Target, a corrinoid adenosyltransferase from Micrococcales: MNELGYTHSGDSGQTDFGGHGTIPKTDVRVVAYAECDAANASIAVTLAGGALPPQLVATLVSVQNDLFDLATDLSIPFNSPTPAKARIIPGHTERIERAIEHFEQEAGDLSGMLLPGGTLAGALLYQARSVVRRAEVAIWRAVEEHPDTVNIECARYMNRVSGLLFVMARGANAEHGDVLWVPESSVSMPAEPVEETGGESH

Starting binder, a nanobody (VHH): QVQLVESGGGLVQAGGSLRLSCAASRSDVTLKAMGWYRQAPGKQRELVADILRSGVTIYADSVKGRFTIARDNAKNTAYLQMNSLKPEDTAVYYCNAELAEPEWGGLWGQGTQVTVSS

The predicted pose of the binder on its target:
Amino acid sequence: MNELGYTHSGDSGQTDFGGHGTIPKTDVRVVAYAECDAANASIAVTLAGGALPPQLVATLVSVQNDLFDLATDLSIPFNSPTPAKARIIPGHTERIERAIEHFEQEAGDLSGMLLPGGTLAGALLYQARSVVRRAEVAIWRAVEEHPDTVNIECARYMNRVSGLLFVMARGANAEHGDVLWVPESSVSMPAEPVEETGGESH
Amino acid sequence: QVQLVESGGGLVQAGGSLRLSCAASRSDVTLKAMGWYRQAPGKQRELVADILRSGVTIYADSVKGRFTIARDNAKNTAYLQMNSLKPEDTAVYYCNAELAEPEWGGLWGQGTQVTVSS
Repeated sequence: MNELGYTHSGDSGQTDFGGHGTIPKTDVRVVAYAECDAANASIAVTLAGGALPPQLVATLVSVQNDLFDLATDLSIPFNSPTPAKARIIPGHTERIERAIEHFEQEAGDLSGMLLPGGTLAGALLYQARSVVRRAEVAIWRAVEEHPDTVNIECARYMNRVSGLLFVMARGANAEHGDVLWVPESSVSMPAEPVEETGGESH
Repeated sequence: QVQLVESGGGLVQAGGSLRLSCAASRSDVTLKAMGWYRQAPGKQRELVADILRSGVTIYADSVKGRFTIARDNAKNTAYLQMNSLKPEDTAVYYCNAELAEPEWGGLWGQGTQVTVSS
């Protein structure tokens, strides 16, 4: 790496990707790594702008650290005989599941499908969730194409972080109220809000 | 909302076989992955086997060659055939499923005891 932080490596459409060697920049594993980076950055924006309560801040900072572990895991073949610097294990996922249970107690009953929005904190949390979900999709593709060398727990972990951000966003909107989806409202004669047939989105 | 219904556990002699099954309570949801984790007393939960909607399978090294996972996507049901069972396979086996868009999150079964006696 030169003084400018780059070496012209990768100008041929190839990149060094850790223990996987030199592979195309368009490889699904490289994409998953990049999306994980974007997800971590979106959480950083939420932390900077959301004026979040201390326990949400602490939880999200711990997720940012886990996302570095996850990115490291993606860059080291899961079947490598050499111990990795970091791996996502079921314990990481279980910790997020416990966090979901904790924050879910502070959300009210869900009465329908929700639009992303509300307070600034709520909106930022929903936006971070959508970036996390995109990263999750990319990781599932990497697992599908490389089941022996990409750790499936990375995908499960991201799926749980998506759930965590959902319940945090609902909590951030507790006094504002959730923003409900009303099917076809922009093209219907509004009289009373039509009750949705059930919560299909969380 | 969506629940996983597990069956097939029990007591078996070493060298024997068991078949676990796990069915989602609704067939109108899409599951991108189904599988089993297990937890022995005093140990952490560990992956046993996974199967993706496409049919791609993943096995823990400790069960490769002995266990086979399969799924029926139309029924949202997964099956784990466990052959050549060993006492160290004794654990509670938890079915897991991962929801796909537009849903999110994971589902856990209540667990099925598998006991392999020597």

The site is mostly helical. The target's Trp140, Pro147 and Ile152 offer nonpolar surface, flanked by charged residues such as Arg133, Glu144, Arg156 and Arg160. The nanobody meets it with its three CDR loops and part of its framework. Numbering is sequential along each chain, not by an antibody scheme.

All complexes here are computer models, and all outcomes are predictions from them, not measurements. Each variant makes one swap in the baseline, the best design so far.

## Variant 1: Asp50Trp

Problem: The binder's Asp50, in CDR2, lies against the target's Ile152 and forms a salt bridge with Arg156. What does Asp50Trp do?

Solution: Predicted binding is weaker. Trp50 contacts the target's Trp140, Ile152 and Arg156, but the salt bridge is gone. Elsewhere in the binder, Leu52 leaves Trp140 and Tyr37 gains packing on Glu153. The added surface apparently cannot replace a well-placed charge.

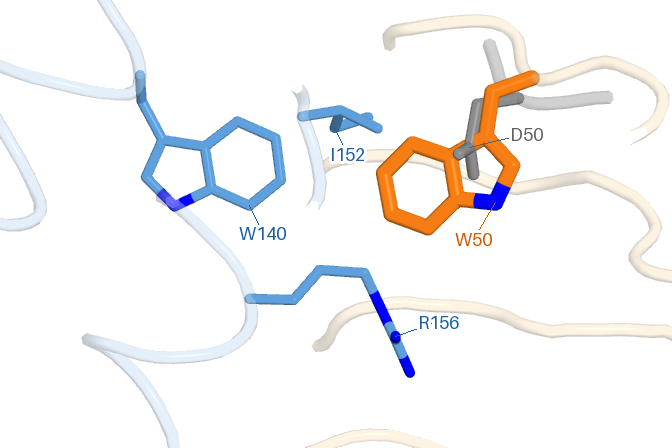
Asp50Trp beside Trp140, Ile152 and Arg156, with the old side chain gray, the new one orange and target residues blue. These views use one predicted model apiece and draw its polar contacts as dashes; a bond that most other predictions lack is treated as absent in the text.

## Variant 2: Asn96Asp

Problem: Asn96, in the binder's CDR3, hydrogen-bonds to the target's Arg156. How does Asn96Asp compare?

Solution: The modelled interface is about as good, and the baseline stays. Asp96 makes a salt bridge with Arg156. That arginine already pairs with the binder's Asp50 and Glu98, so another acid may add little.

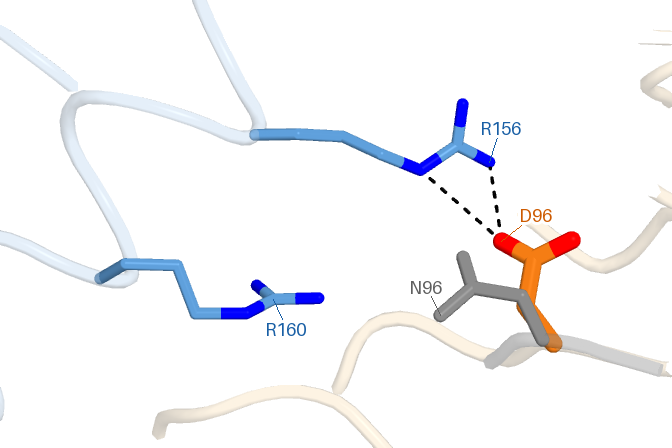
Asn96Asp with the target's Arg156 and Arg160.

## Variant 3: Val56Tyr

Problem: The binder's Val56, in CDR2, rests on Pro147 in a target loop. What follows from Val56Tyr?

Solution: The swap is strongly disfavored by the calculation. No reliable pose emerges, so its contacts are unknown. The large ring may not fit where compact valine does.

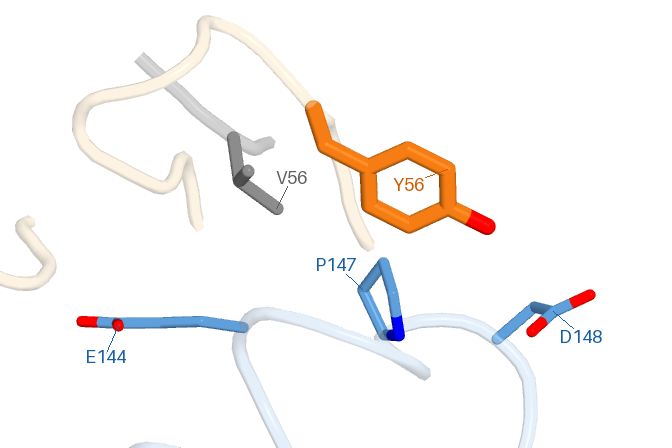
Val56Tyr with the target's Glu144, Pro147 and Asp148.

## Variant 4: Glu98Lys

Problem: Glu98, in the binder's CDR3, forms salt bridges with the target's Arg156 and Arg160, hydrogen-bonds to Asn159, and lies against Trp140 and Arg156. What happens with Glu98Lys?

Solution: Predicted binding is far weaker, and the model cannot place the binder confidently. Reversing the charge probably turns attraction to the arginines into repulsion.

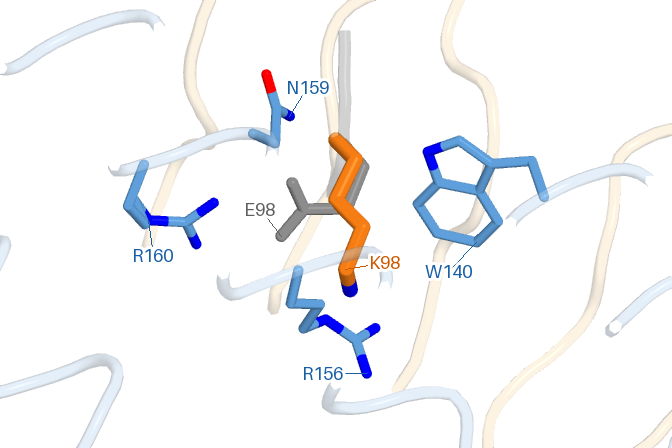
Glu98Lys, overlaid on the baseline pose, with the target's Trp140, Arg156, Asn159 and Arg160.

## Variant 5: Glu98Gln

Problem: Glu98Gln keeps the shape of the binder residue that pairs with Arg156 and Arg160, but makes it neutral. How does it fare?

Solution: The modelled interface deteriorates sharply. Gln98 retains only the packing on Trp140. The binder also loses the salt bridge from Lys32 to the target's Glu136 and the backbone hydrogen bond from Gly105 to Asn159. Since the size hardly changes, the negative charge itself seems essential.

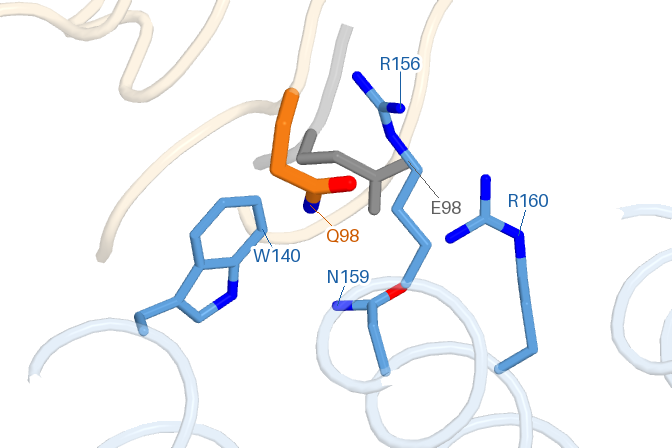
Glu98Gln with the target's Trp140, Arg156, Asn159 and Arg160.

## Variant 6: Glu98Phe

Problem: Besides its polar contacts, the binder's Glu98 touches the target's Trp140. What is the effect of an aromatic side chain, Glu98Phe?

Solution: The swap is predicted to destabilize the complex greatly, leaving no trustworthy pose. Like lysine and glutamine, phenylalanine offers the arginines no negative charge, the likely common cause.

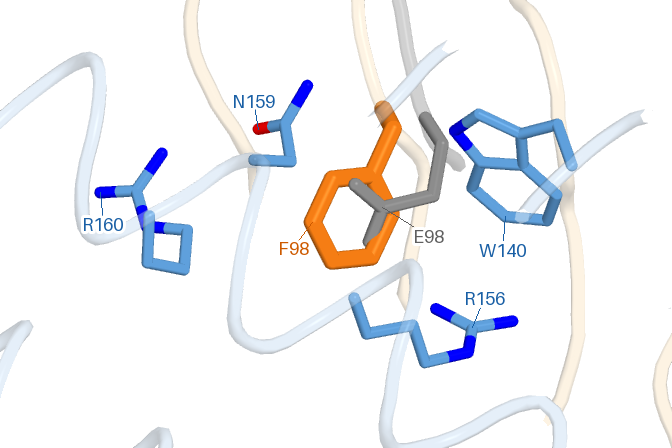
Glu98Phe with the target's Trp140, Arg156, Asn159 and Arg160.

## Variant 7: Trp104Thr

Problem: Trp104, in the binder's CDR3, covers the target's Gly163 and Phe166. What does the much smaller side chain of Trp104Thr do?

Solution: Predicted binding is essentially unchanged, so the baseline stands. Thr104 sits against Arg133 instead. Either the tryptophan contributes little or the new contact makes up for it.

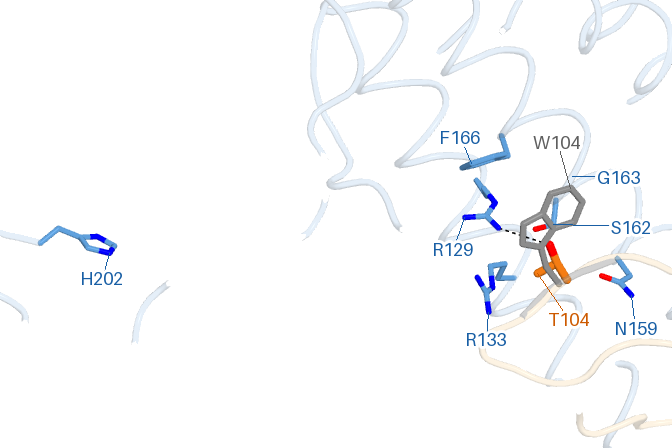
Trp104Thr amid target residues including Arg129, Arg133, Gly163 and Phe166.

## Variant 8: Trp104Asn

Problem: Trp104Asn replaces the same binder ring over Gly163 and Phe166 with a small amide. What is the result?

Solution: The calculation has no real preference, and Trp104 stays. Asn104 only grazes the target's Arg133 and Asn159. Matching the baseline with so little contact suggests that the ring's packing is dispensable.

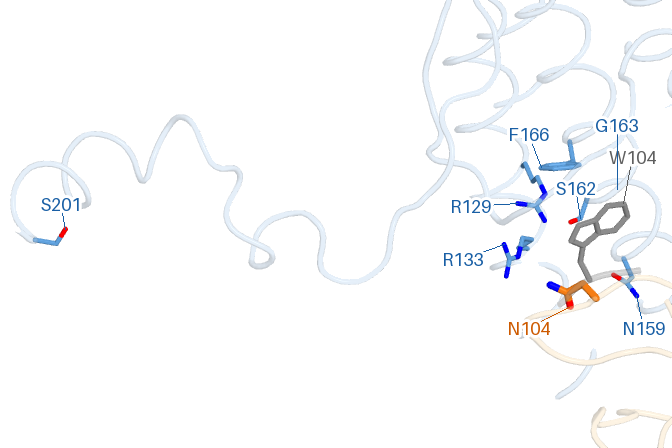
Trp104Asn amid target residues including Arg133, Asn159, Gly163 and Phe166.

## Variant 9: Ala33Leu

Problem: The binder's Ala33, in CDR1, sits against the target's Trp140. How does the larger side chain of Ala33Leu fare?

Solution: Predicted binding is much weaker. Leu33 reaches Ile152 as well as Trp140, but the binder's framework Trp108 loses its hydrogen bond to the target's Glu97. The extra bulk may shift the whole binder, though the contacts alone hardly explain so large a drop.

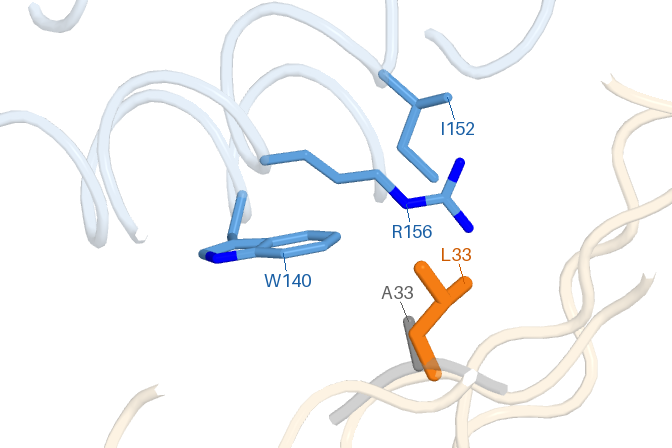
Ala33Leu with the target's Trp140, Ile152 and Arg156.

## Variant 10: Leu52Lys

Problem: Leu52, in the binder's CDR2, lies against the target's Trp140 and Glu144. What comes of Leu52Lys?

Solution: The calculation heavily disfavors it and finds no dependable pose. Lysine could in principle pair with Glu144, but leucine's branched, nonpolar fit against Trp140 probably matters more.

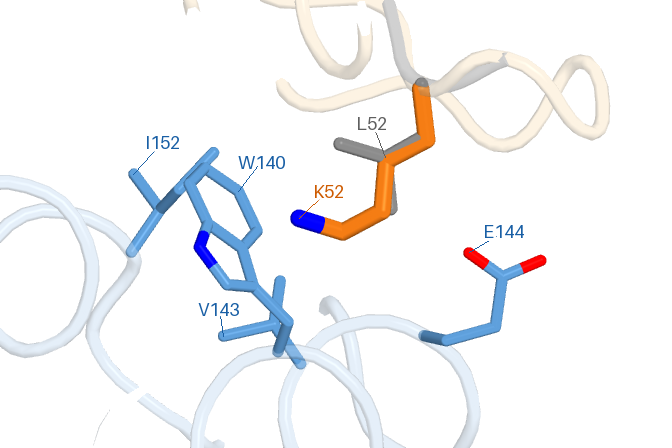
Leu52Lys, overlaid on the baseline pose, with the target's Trp140, Val143, Glu144 and Ile152.

## Variant 11: Glu101Tyr

Problem: Glu101, in the binder's CDR3, forms a salt bridge with the target's Arg133. What does Glu101Tyr do?

Solution: The modelled interface improves, and this variant becomes the baseline. Tyr101 lies against Arg133, which also gains a hydrogen bond to the backbone of the binder's Pro102. The binder's Lys32 switches its salt bridge from Glu136 to Glu144. Aromatic rings pack well on arginine, and that contact, with the accompanying adjustments, may outweigh the lost charge pair.

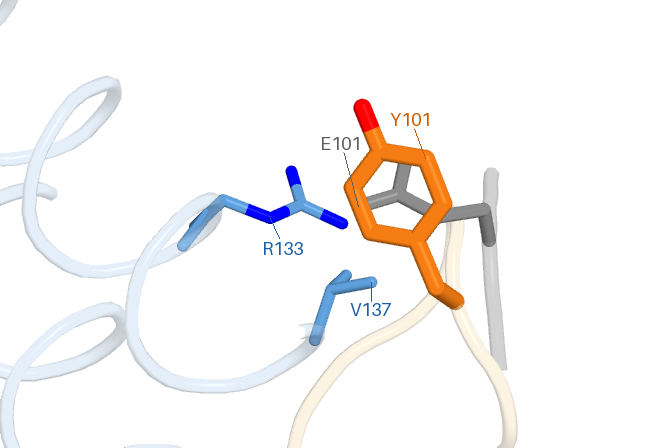
Glu101Tyr with the target's Arg133 and Val137.

## Variant 12: Trp104Glu

Problem: In the baseline carrying Tyr101, the binder's Trp104 rests on the target's Gly163. What follows from Trp104Glu?

Solution: The swap is predicted to stabilize the complex and joins Tyr101 in the baseline. Glu104 forms salt bridges with the target's Arg129 and Arg133, and both touches and hydrogen-bonds to Ser162. The binder's Glu103 loses its backbone hydrogen bond to Arg133. An acid that reaches these arginines appears more useful than the ring.

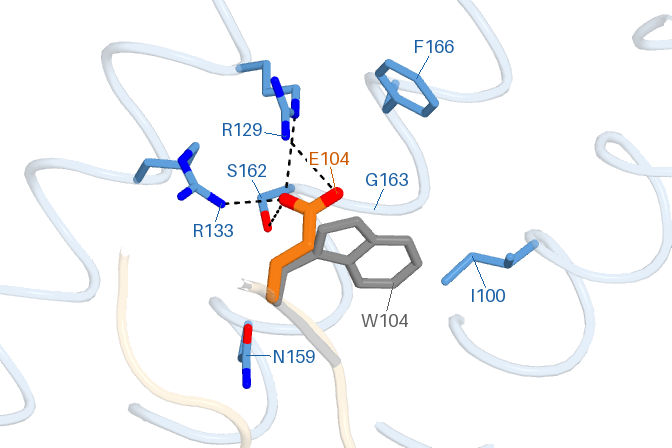
Trp104Glu amid target residues including Arg129, Arg133, Ser162 and Gly163.

## Variant 13: Asp50Glu

Problem: The binder's Asp50 still touches the target's Ile152 and pairs with Arg156. Asp50Glu keeps the charge and adds one methylene. How does it compare?

Solution: Predicted binding is far weaker, with no convincing pose. Charge alone is not enough. Taken with the tryptophan result, this suggests a snug position that needs a short acid.

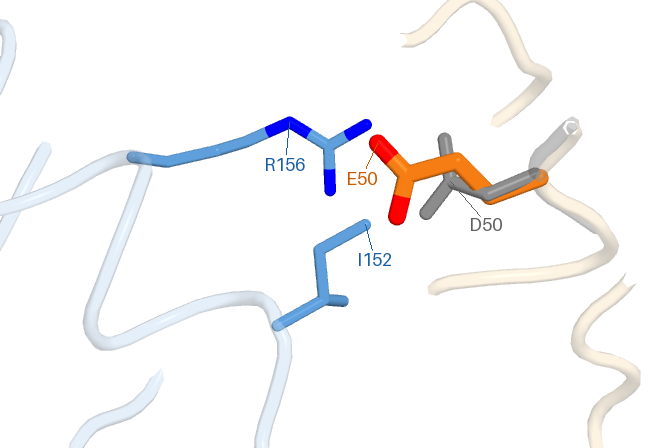
Asp50Glu, overlaid on the baseline pose, with the target's Ile152 and Arg156.

## Variant 14: Leu52Ala

Problem: Leu52Ala trims the binder side chain that meets the target's Trp140 and Glu144, while keeping it nonpolar. What happens?

Solution: A large destabilization is predicted, and the binder's placement becomes uncertain. Alanine is probably too short to cover Trp140. With lysine also disfavored, the position seems to need both bulk and nonpolar character.

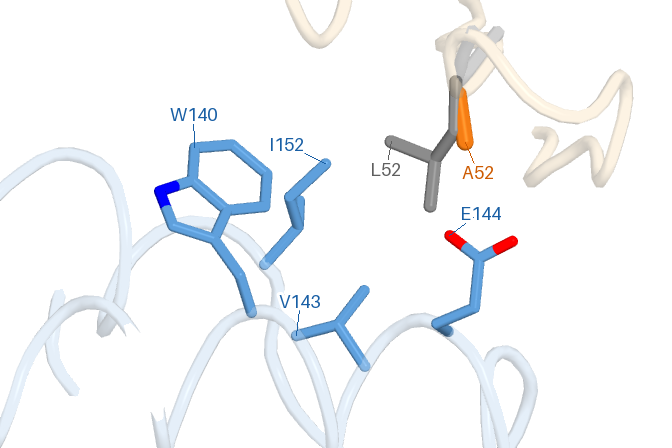
Leu52Ala, overlaid on the baseline pose, with the target's Trp140, Val143, Glu144 and Ile152.

## Variant 15: Glu104Thr

Problem: The binder's Glu104 pairs with the target's Arg129 and Arg133 and hydrogen-bonds to Ser162. What is the effect of Glu104Thr?

Solution: The modelled interface deteriorates. Thr104 hydrogen-bonds to the arginines, but the salt bridges and the Ser162 contacts disappear, which likely accounts for the decline. Threonine matches tryptophan in the earlier baseline, but glutamate sets a higher standard.

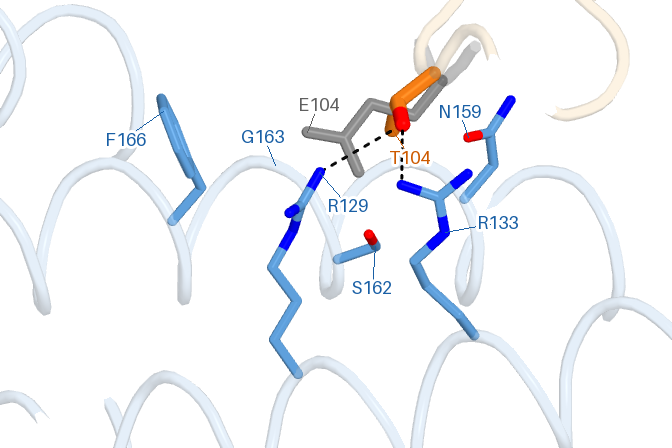
Glu104Thr amid target residues including Arg129, Arg133 and Ser162.

## Variant 16: Val56Thr

Problem: Val56Thr puts a hydroxyl in place of one methyl on the binder side chain touching the target's Pro147. How does it fare?

Solution: It is disfavored by the calculation, although Thr56 keeps the Pro147 contact and adds a hydrogen bond to Glu144. The contacts do not explain the loss. Possibly the new bond fails to repay the cost of taking the hydroxyl out of water.

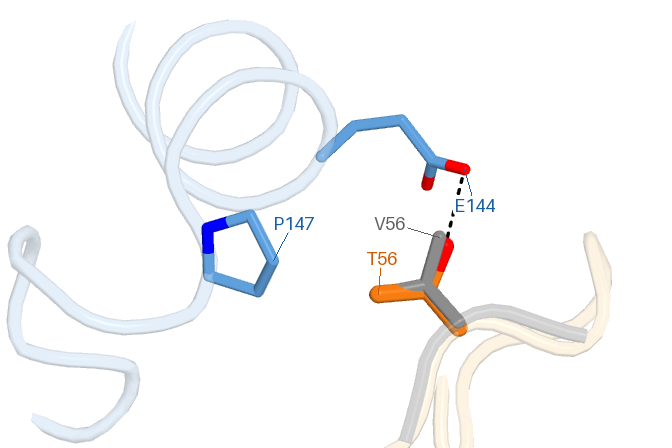
Val56Thr with the target's Glu144 and Pro147.

## Variant 17: Glu104Asp

Problem: Glu104Asp shortens the binder acid that engages the target's Arg129, Arg133 and Ser162. What is the result?

Solution: Predicted binding is weaker, so Glu104 stays. Asp104 keeps the salt bridges and the hydrogen bond to Ser162, but rests on Arg133 instead of Ser162. The binder's Glu103 regains its backbone hydrogen bond to Arg133. These contacts give no clear reason for the decline, though glutamate's longer reach may allow better geometry.

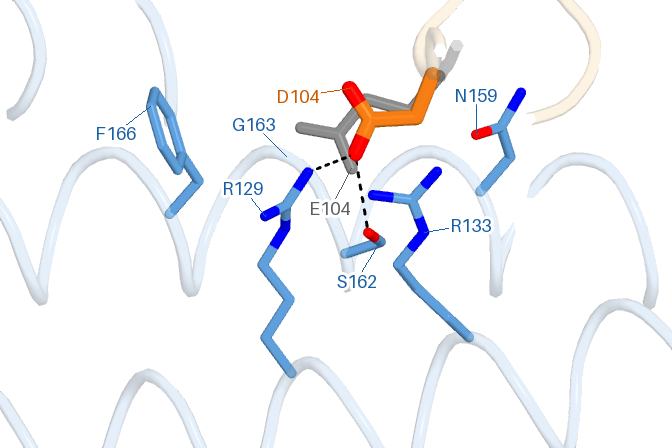
Glu104Asp amid target residues including Arg129, Arg133 and Ser162.

## The resulting design

The best design is Glu101Tyr + Trp104Glu. Its modelled interface is confident, and its predicted binding is much stronger than that of the start.

Final sequence: QVQLVESGGGLVQAGGSLRLSCAASRSDVTLKAMGWYRQAPGKQRELVADILRSGVTIYADSVKGRFTIARDNAKNTAYLQMNSLKPEDTAVYYCNAELAYPEEGGLWGQGTQVTVSS

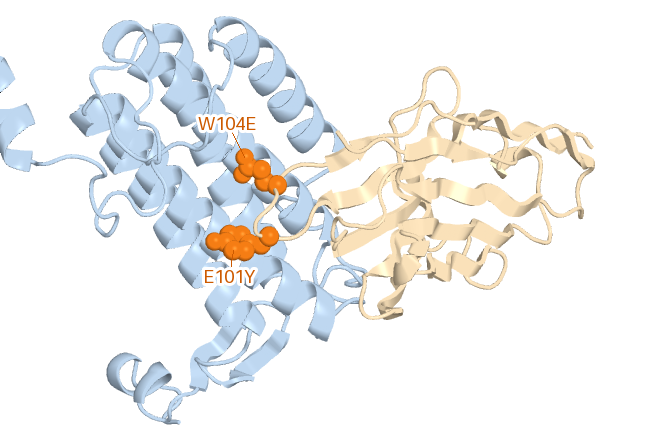
The final complex, with the target pale blue, the binder pale orange and the changed side chains, Tyr101 and Glu104, as orange spheres.

## What this target wants

The predictions favor acids of the right length facing the target's arginines: a short Asp50 at Arg156, Glu98 between Arg156 and Arg160, and the longer Glu104 at Arg129 and Arg133. Acids do not help everywhere, however. Position 96 accepts asparagine or aspartate about equally, and position 101 prefers tyrosine, which in the final model lies against the target's Arg133 and Val137.

Around the target's Trp140 and Pro147, the calculation favors closely fitting nonpolar side chains on the binder: small Ala33, bulkier Leu52 and compact Val56.

The predictions argue against removing the charge at binder position 98, enlarging 33, 50 or 56, shortening 52 or the acid at 104, and making 52 or 56 polar. An added contact is no guarantee of a better modelled interface, since side-chain size and placement appear to matter as much.